Target, a tail assembly chaperone from Actinomycetes (possibly one domain of it): MIEFKVRPEGGELFEVTATTRDILSWEKVTKGASLKQLMENLHTADLYKVAHFAAKRQQLFTGSLQEFEETCDLEFEIEEEGQDPTPSAR
Starting binder, a nanobody: QVQLVESGGGSVQAGGSLRLSCAASGRTDSIYSMAWFRQAPGKERENVAVIGLRSRIIYYAESVKGRFTISRDNAKNTVYLQMNSLKPEDTAVYYCAASETEGIVSLRPEQYAYWGQGTQVTVSS

Folding the sequences together gives this model.
Amino acid sequence: MIEFKVRPEGGELFEVTATTRDILSWEKVTKGASLKQLMENLHTADLYKVAHFAAKRQQLFTGSLQEFEETCDLEFEIEEEGQDPTPSAR
Amino acid sequence: QVQLVESGGGSVQAGGSLRLSCAASGRTDSIYSMAWFRQAPGKERENVAVIGLRSRIIYYAESVKGRFTISRDNAKNTVYLQMNSLKPEDTAVYYCAASETEGIVSLRPEQYAYWGQGTQVTVSS
């Protein structure tokens, strides 16, 4: 799971957790996206997309991705729970 | 290509504050992200904080969250680490690091190509 603190310009800071469901939704709409690639490389654009997806699902942000990227500072924390990777299909 | 110089280390009592600076010189327009790492005696070097210089992304390690603040001054090509509420366990050599890899912020030391010499921070009880 990835925990985000979002600081909108002119707004109050809010927290959002990107769950497995949010990450899967991001993968479905983002070409070439995978949780494994995200965790290995921590691409800035991907972090914003995942955070935006979670914030919209939880009704904490209603604007476009471009608006989110342009107006919000993003602080993140990665919580690795020590769980073994499930041997699953790629 | 890129040189990093840390300053601001020193000795302080527990509960005190210090501000570290990392001045970058050389081809600074190529730097995508900068980070602070620290290494205590007998321990592995660990990430403290990361800041994206071409993004609005910041990361803090859990052990320093709420106490440390990373920031930048683009006019001076300098990144700062404001360390408040210092504890003896924060005692370490603090290193500034920089990466040119575009689009990526990293928590792993091996992903950073440029390093400063380190500055000692000592927190006494």

All structures here were predicted, and every effect on binding was read from the computed scoring of those modelled interfaces; nothing was measured. Residues were numbered sequentially along each chain.

The site on the target combined three kinds of surface. Its helices offered Glu40, Asn41, Thr44, Leu47, Tyr48, Glu69, Glu70 and Thr71, and a loop added Leu42 and His43. Its strands contributed Glu3, Arg7 and the run from Cys72 to Glu79, in which acidic residues alternate with Leu74, Phe76 and Ile78. The starting binder could not be placed on this surface with confidence, so its own contacts were unknown.

## Mutant 1: R56T + I104W + R108H

These mutations changed Arg56 in the binder's CDR2 and Ile104 and Arg108 in its CDR3. What the old residues touched was not reliably known. Our model suggests that the trio hindered recognition of the target, so the starting binder remained the working design. The mutant had no dependable placement either, and contacts could not explain the result. The loss of two arginines, a bulkier residue at 104, or both may have mattered.

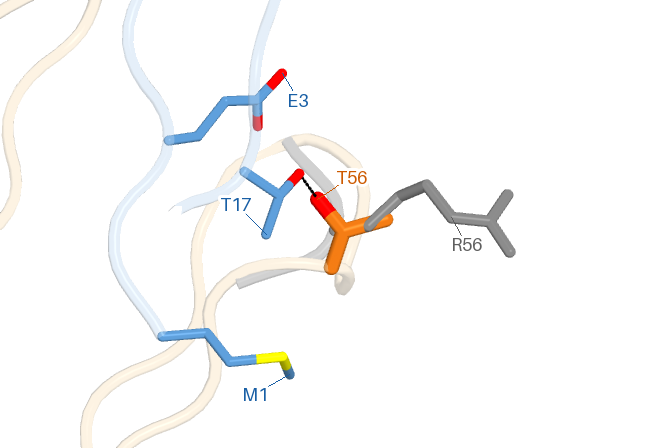
R56T, with the old binder laid onto the new pose, near target residues Met1, Glu3 and Thr17; the old side chain is gray, the new one orange and the target blue. These views use one predicted model apiece and draw its polar contacts as dashes; the text counts only contacts that most of the models share.

## Mutant 2: Y59Q

Tyr59 sat in the binder's CDR2, its partners still unresolved. Glutamine kept some polarity but removed the aromatic ring. The Y59Q variant was predicted to be a weaker binder than the working design, which was kept. No trustworthy contacts emerged for Gln59. Loss of the ring's greasy surface is a plausible reason, since this was the only change.

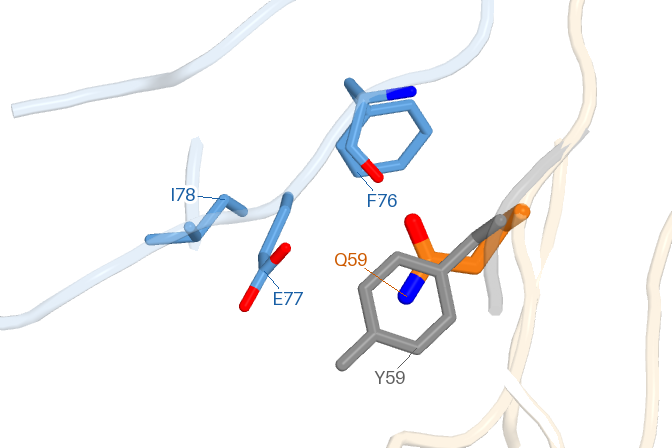
Y59Q near target residues Phe76, Glu77 and Ile78.

## Mutant 3: Y32H + V105A

Tyr32 in CDR1 and Val105 in CDR3 were changed together, again from unknown contacts. Engineered into the working design, the pair was predicted to loosen binding, and neither mutation was carried forward. The new pose was too uncertain to interpret. Both replacements reduced hydrophobic surface, which may have contributed, but the two effects could not be separated.

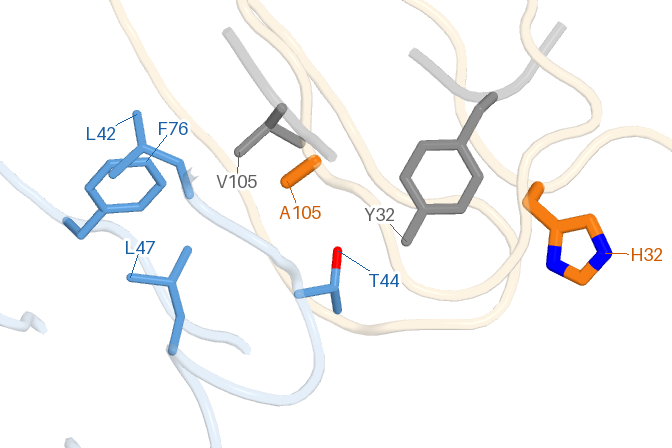
Y32H and V105A near target residues Leu42, Thr44, Leu47 and Phe76.

## Mutant 4: I57Y + I104D

Ile57 in CDR2 became a larger aromatic residue, while Ile104 in CDR3 became an acid. Neither isoleucine had an established contact. Our model suggests that this combination hindered recognition of the target; the working design stood. The mutant's contacts remained unresolved. An added negative charge could have been unwelcome beside a target rich in acids, though the tyrosine may equally have been at fault.

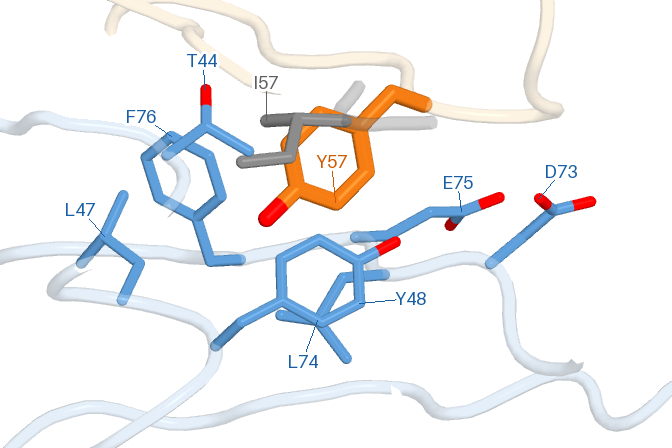
I57Y near target residues Thr44, Leu47, Tyr48, Asp73, Leu74, Glu75 and Phe76.

## Mutant 5: L107S

Leu107 lay in CDR3, with no partner yet identified. Serine was smaller and polar. The L107S variant was predicted to be a weaker binder than the working design and was set aside. The model gave no reliable contacts for Ser107, but the loss of a hydrophobic side chain offers a simple possible explanation for this single change.

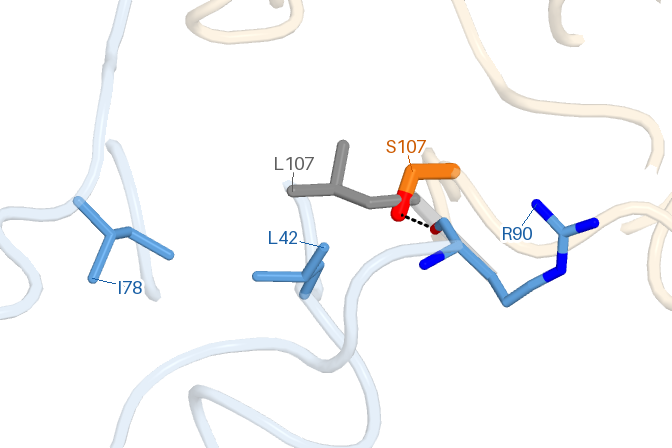
L107S near target residues Leu42, Ile78 and Arg90.

## Mutant 6: I57F + R108N

Ile57 was changed to phenylalanine and Arg108 to asparagine, joining CDR2 and CDR3 mutations in one mutant. The old contacts were undefined. Engineered into the working design, the two were predicted to loosen binding, so both were dropped. No firm contacts appeared. Phenylalanine stayed hydrophobic, so greasiness alone may not have sufficed at 57; its larger size may have been a problem, unless the lost arginine was responsible.

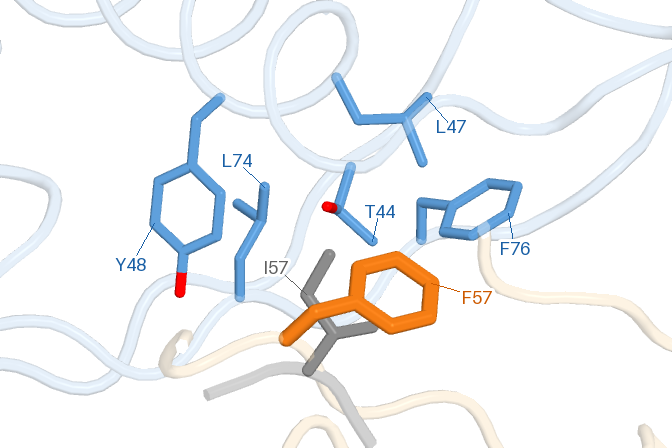
I57F near target residues Thr44, Leu47, Tyr48, Leu74 and Phe76.

## Mutant 7: Y32F + Y59E

Tyr32 lost only its hydroxyl group, while Tyr59 was replaced by a charged acid. Their earlier contacts were still unknown. Our model suggests that the pair hindered recognition of the target, and the working design did not change. The pose remained unclear. Glu59 removed an aromatic ring and added negative charge near an acidic surface, making it the likelier culprit, though this was not isolated.

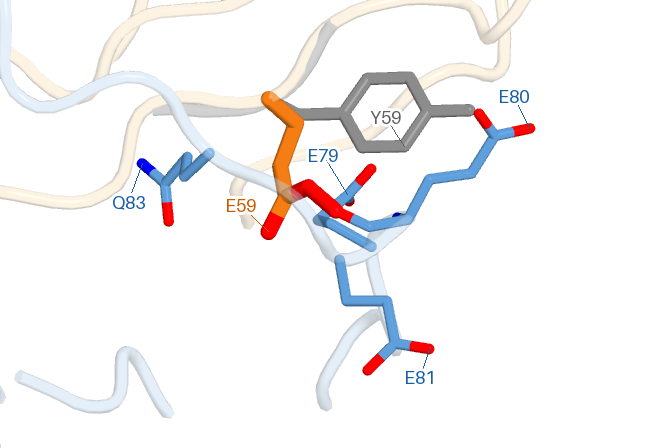
Y59E, with the old binder laid onto the new pose, near target residues Glu79, Glu80, Glu81 and Gln83.

## Mutant 8: R56K + G103K + L107G

Arg56 in CDR2 became lysine, which kept its positive charge. In CDR3, Gly103 gained a long charged side chain and Leu107 lost its side chain. No prior contacts were known. This variant was predicted to be a weaker binder than the working design and was not kept. Contacts were again unavailable. The loss of Leu107's hydrophobic surface may have contributed, but the trio hid each mutation's share.

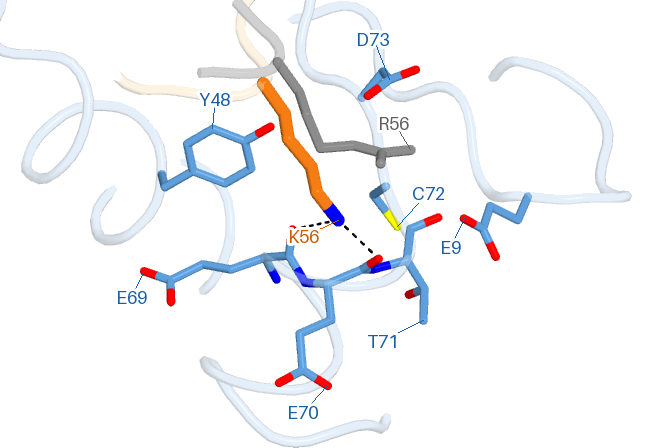
R56K near target residues Glu9, Tyr48, Glu69, Glu70, Thr71, Cys72 and Asp73.

## Mutant 9: S55R

Ser55, a small polar residue in CDR2, had no established partner. Arginine added length and positive charge. Engineered into the working design, S55R was predicted to tighten binding, and it was carried forward. Arg55 now lay against the target's Tyr48. Its longer side chain probably supplied a contact surface that serine could not.

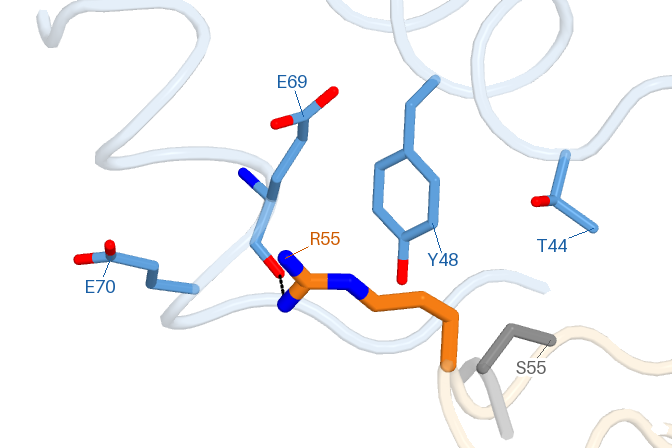
S55R near target residues Thr44, Tyr48, Glu69 and Glu70.

## Mutant 10: I57S

In the working design, the binder's Ile57 now rested against the target's Leu47, Leu74 and Phe76. Serine was much less hydrophobic. Our model suggests that I57S severely hindered recognition of the target, so Ile57 was retained. Ser57 had no reliably modelled contacts. Losing a greasy side chain from a greasy patch is the likely reason.

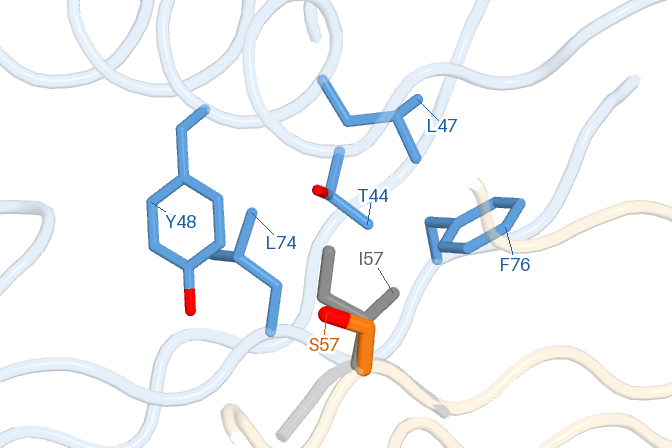
I57S near target residues Thr44, Leu47, Tyr48, Leu74 and Phe76.

## Mutant 11: G52I + I104Y

Gly52 in CDR2 had no steady contact, while Ile104 in CDR3 sat against the target's His43. The double variant was predicted to be a far stronger binder than the working design, and both mutations were carried forward. Ile52 only grazed Thr44, whereas Tyr104 lay against Asn41 and His43. Elsewhere, Tyr59 met Ile78, Tyr60 formed a backbone-to-backbone hydrogen bond with Phe76, and Lys65 formed a salt bridge with Glu79. Contacts from Tyr32 and Val105 to Thr44, and from Ile57 to Leu47, were lost. The larger aromatic surface at 104 may have helped, but credit could not be divided.

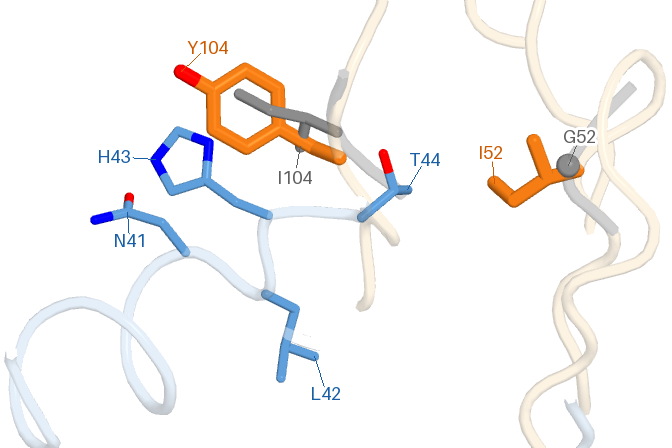
G52I and I104Y near target residues Asn41, Leu42, His43 and Thr44.

## Mutant 12: G103E + Y104T + V105D

All three mutations fell in CDR3. Gly103 had shared a backbone-to-backbone hydrogen bond with the target's Thr44, and Tyr104 had covered Asn41 and His43. Val105 had made a similar backbone bond to Leu42 while its side chain lay against Leu42 and Phe76. Engineered into the working design, the trio was predicted to loosen binding drastically; none was kept. No dependable contacts remained. Placing a charged Asp105 against hydrophobic residues was probably costly, though its share was not isolated.

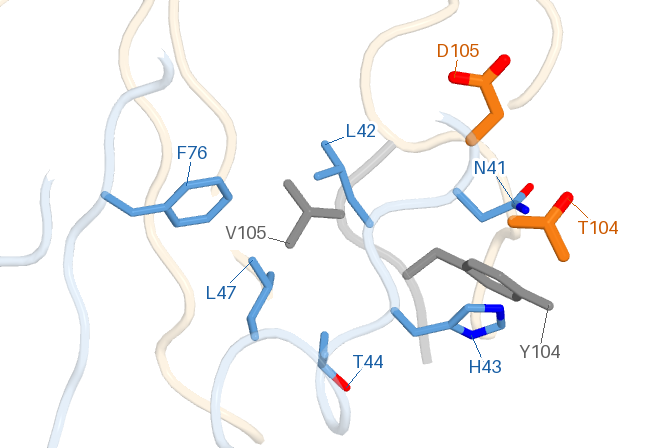
Y104T and V105D, with the variant laid onto the earlier design's pose, near target residues Asn41, Leu42, His43, Thr44, Leu47 and Phe76.

## Mutant 13: I57V + Y59D

Ile57 had contacted the target's Thr44, Tyr48 and Phe76, and Tyr59 had covered Phe76, Glu77 and Ile78. Our model suggests that the pair severely hindered recognition of the target, leaving the working design unchanged. Neither new residue was confidently placed. Asp59 lost the aromatic ring and brought negative charge beside Glu77, a likely problem, although the trimmed Val57 may have contributed.

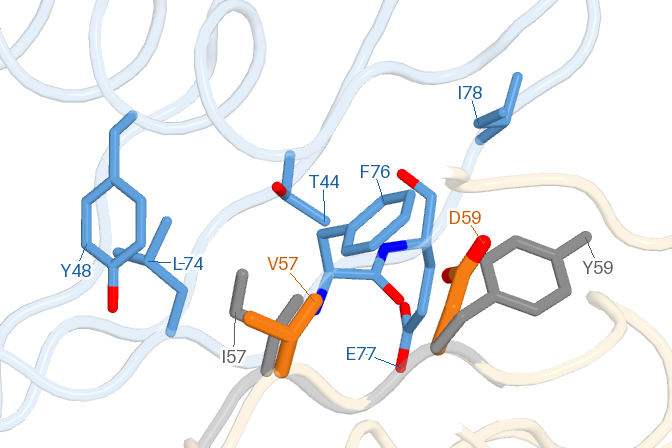
I57V and Y59D, with the variant laid onto the earlier design's pose, near target residues Thr44, Tyr48, Leu74, Phe76, Glu77 and Ile78.

## Mutant 14: I57S

This mutation was tried again in the newer background, where Ile57 touched the target's Thr44, Tyr48 and Phe76. The I57S variant was predicted to be a far weaker binder than the working design, and isoleucine stayed. Ser57 again lacked a reliable set of contacts. Its small, polar side chain probably could not replace the hydrophobic surface.

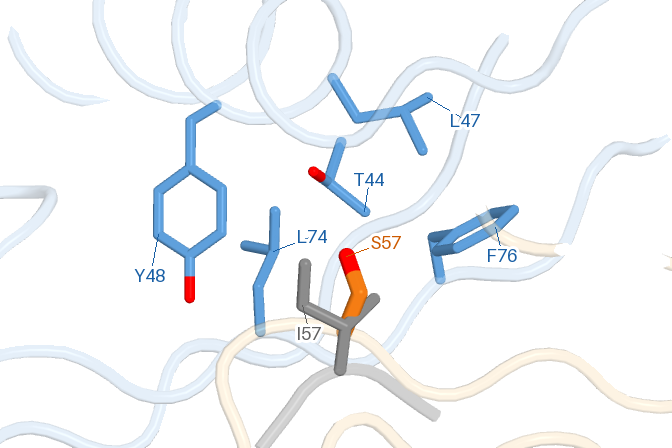
I57S in the newer background, near target residues Thr44, Leu47, Tyr48, Leu74 and Phe76.

## Mutant 15: R56G + S99N + R108G

Arg56 had formed a salt bridge with the target's Asp73 and a backbone-to-backbone hydrogen bond with Leu74. In CDR3, Ser99 had no steady contact and Arg108 only brushed Glu40. Engineered into the working design, the trio was predicted to loosen binding greatly, and it was rejected. Gly56 kept only faint contact with Asp73 and Leu74, Asn99 gained nothing, and Gly108 lost its slight contact. Tyr104 gained a hydrogen bond to His43, which evidently did not compensate. Loss of the charge pairing at 56 is the likeliest reason.

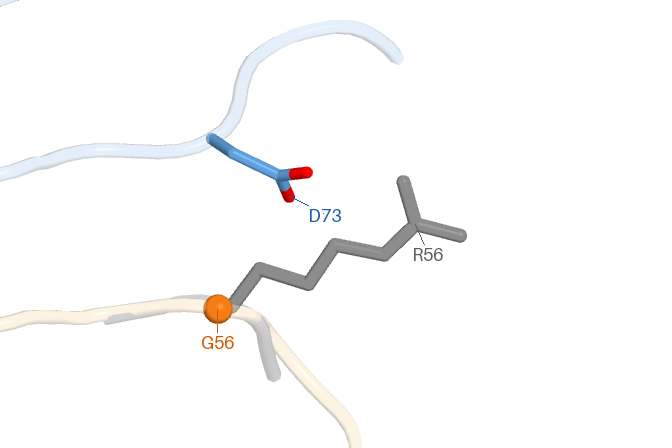
R56G near target residue Asp73.

## Mutant 16: L53S + R56K + Y104R

Leu53 in CDR2 had no steady target contact. Arg56 held its bonds to Asp73 and Leu74, and Tyr104 lay against Asn41 and His43. Our model suggests that the trio enhanced recognition of the target, and all three mutations were carried forward. Lys56 kept both bonds, while its side chain also hydrogen-bonded to the backbones of Glu69 and Cys72. Its backbone gained a hydrogen bond to Tyr48. Ser53 remained without contact, and Arg104 touched residues 41 to 44 only lightly. The fuller contacts at 56 may explain the gain, but it was not isolated.

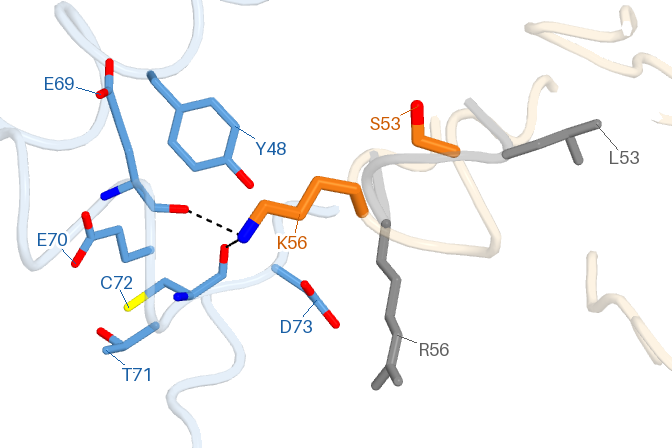
L53S and R56K near target residues Tyr48, Glu69, Glu70, Thr71, Cys72 and Asp73.

## Mutant 17: R55S + K56R

Arg55 had a salt bridge with the target's Asp73 but also sat near the like-charged Arg7. Lys56 bonded with Tyr48, Glu69, Cys72, Asp73 and Leu74. The double variant was predicted to be about the same as the working design in binding, so it was not adopted. Ser55 touched nothing steadily. Arg56 kept its links to Glu69, Asp73 and Leu74 but lost those to Tyr48 and Cys72. The positive charge retained at 56 may have preserved most of the interaction.

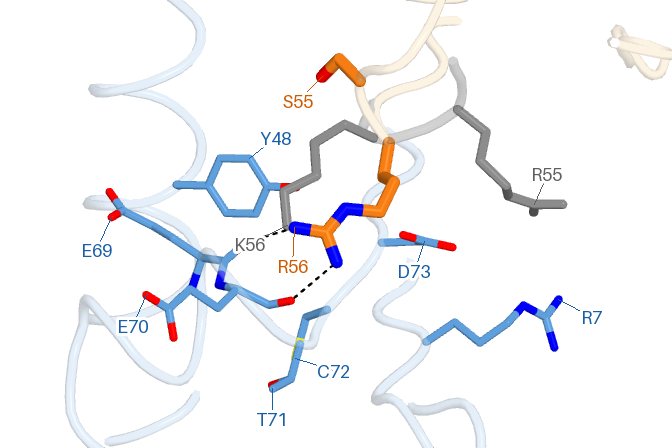
R55S and K56R near target residues Arg7, Tyr48, Glu69, Glu70, Thr71, Cys72 and Asp73.

## The best design and its lessons

The best design was the product of mutant 16, carrying G52I, L53S, S55R, R56K and I104R relative to the start, and it was predicted to be far better than that start: QVQLVESGGGSVQAGGSLRLSCAASGRTDSIYSMAWFRQAPGKERENVAVIISRRKIIYYAESVKGRFTISRDNAKNTVYLQMNSLKPEDTAVYYCAASETEGRVSLRPEQYAYWGQGTQVTVSS

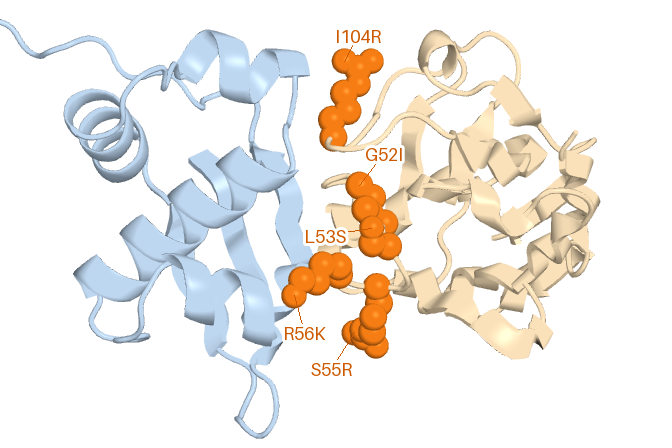
The whole final complex, with the target pale blue, the binder pale orange and the side chains that differ from the start shown as orange spheres.

The predictions favored a binder whose CDR2 ran along the target's strand from Asp73 to Ile78, with CDR3 covering Leu42 to Thr44. Position 57 favored isoleucine: serine alone failed badly twice, while valine, phenylalanine and tyrosine fared poorly only in combinations. Position 59 favored tyrosine. Glutamine alone was worse, and mutants carrying an acid there also lost ground.

Position 56 favored a positive charge facing Asp73. Lysine and arginine both served in the later designs, although an early mutant containing lysine did worse, and those containing threonine or glycine also declined. Arg55 helped when first introduced, yet its later removal alongside K56R cost little, so its lasting value is uncertain.

In CDR3, a hydrophobic residue was favored at 107, where serine alone was worse, and probably at 105, where alanine and aspartate were tested only in company. Position 104 accepted tyrosine and then arginine within improved combinations, so its preference remains open. The safest course was to avoid polar replacements at 57 and 107, and to avoid adding acids at 59 or 105, beside a surface that is both greasy and negatively charged.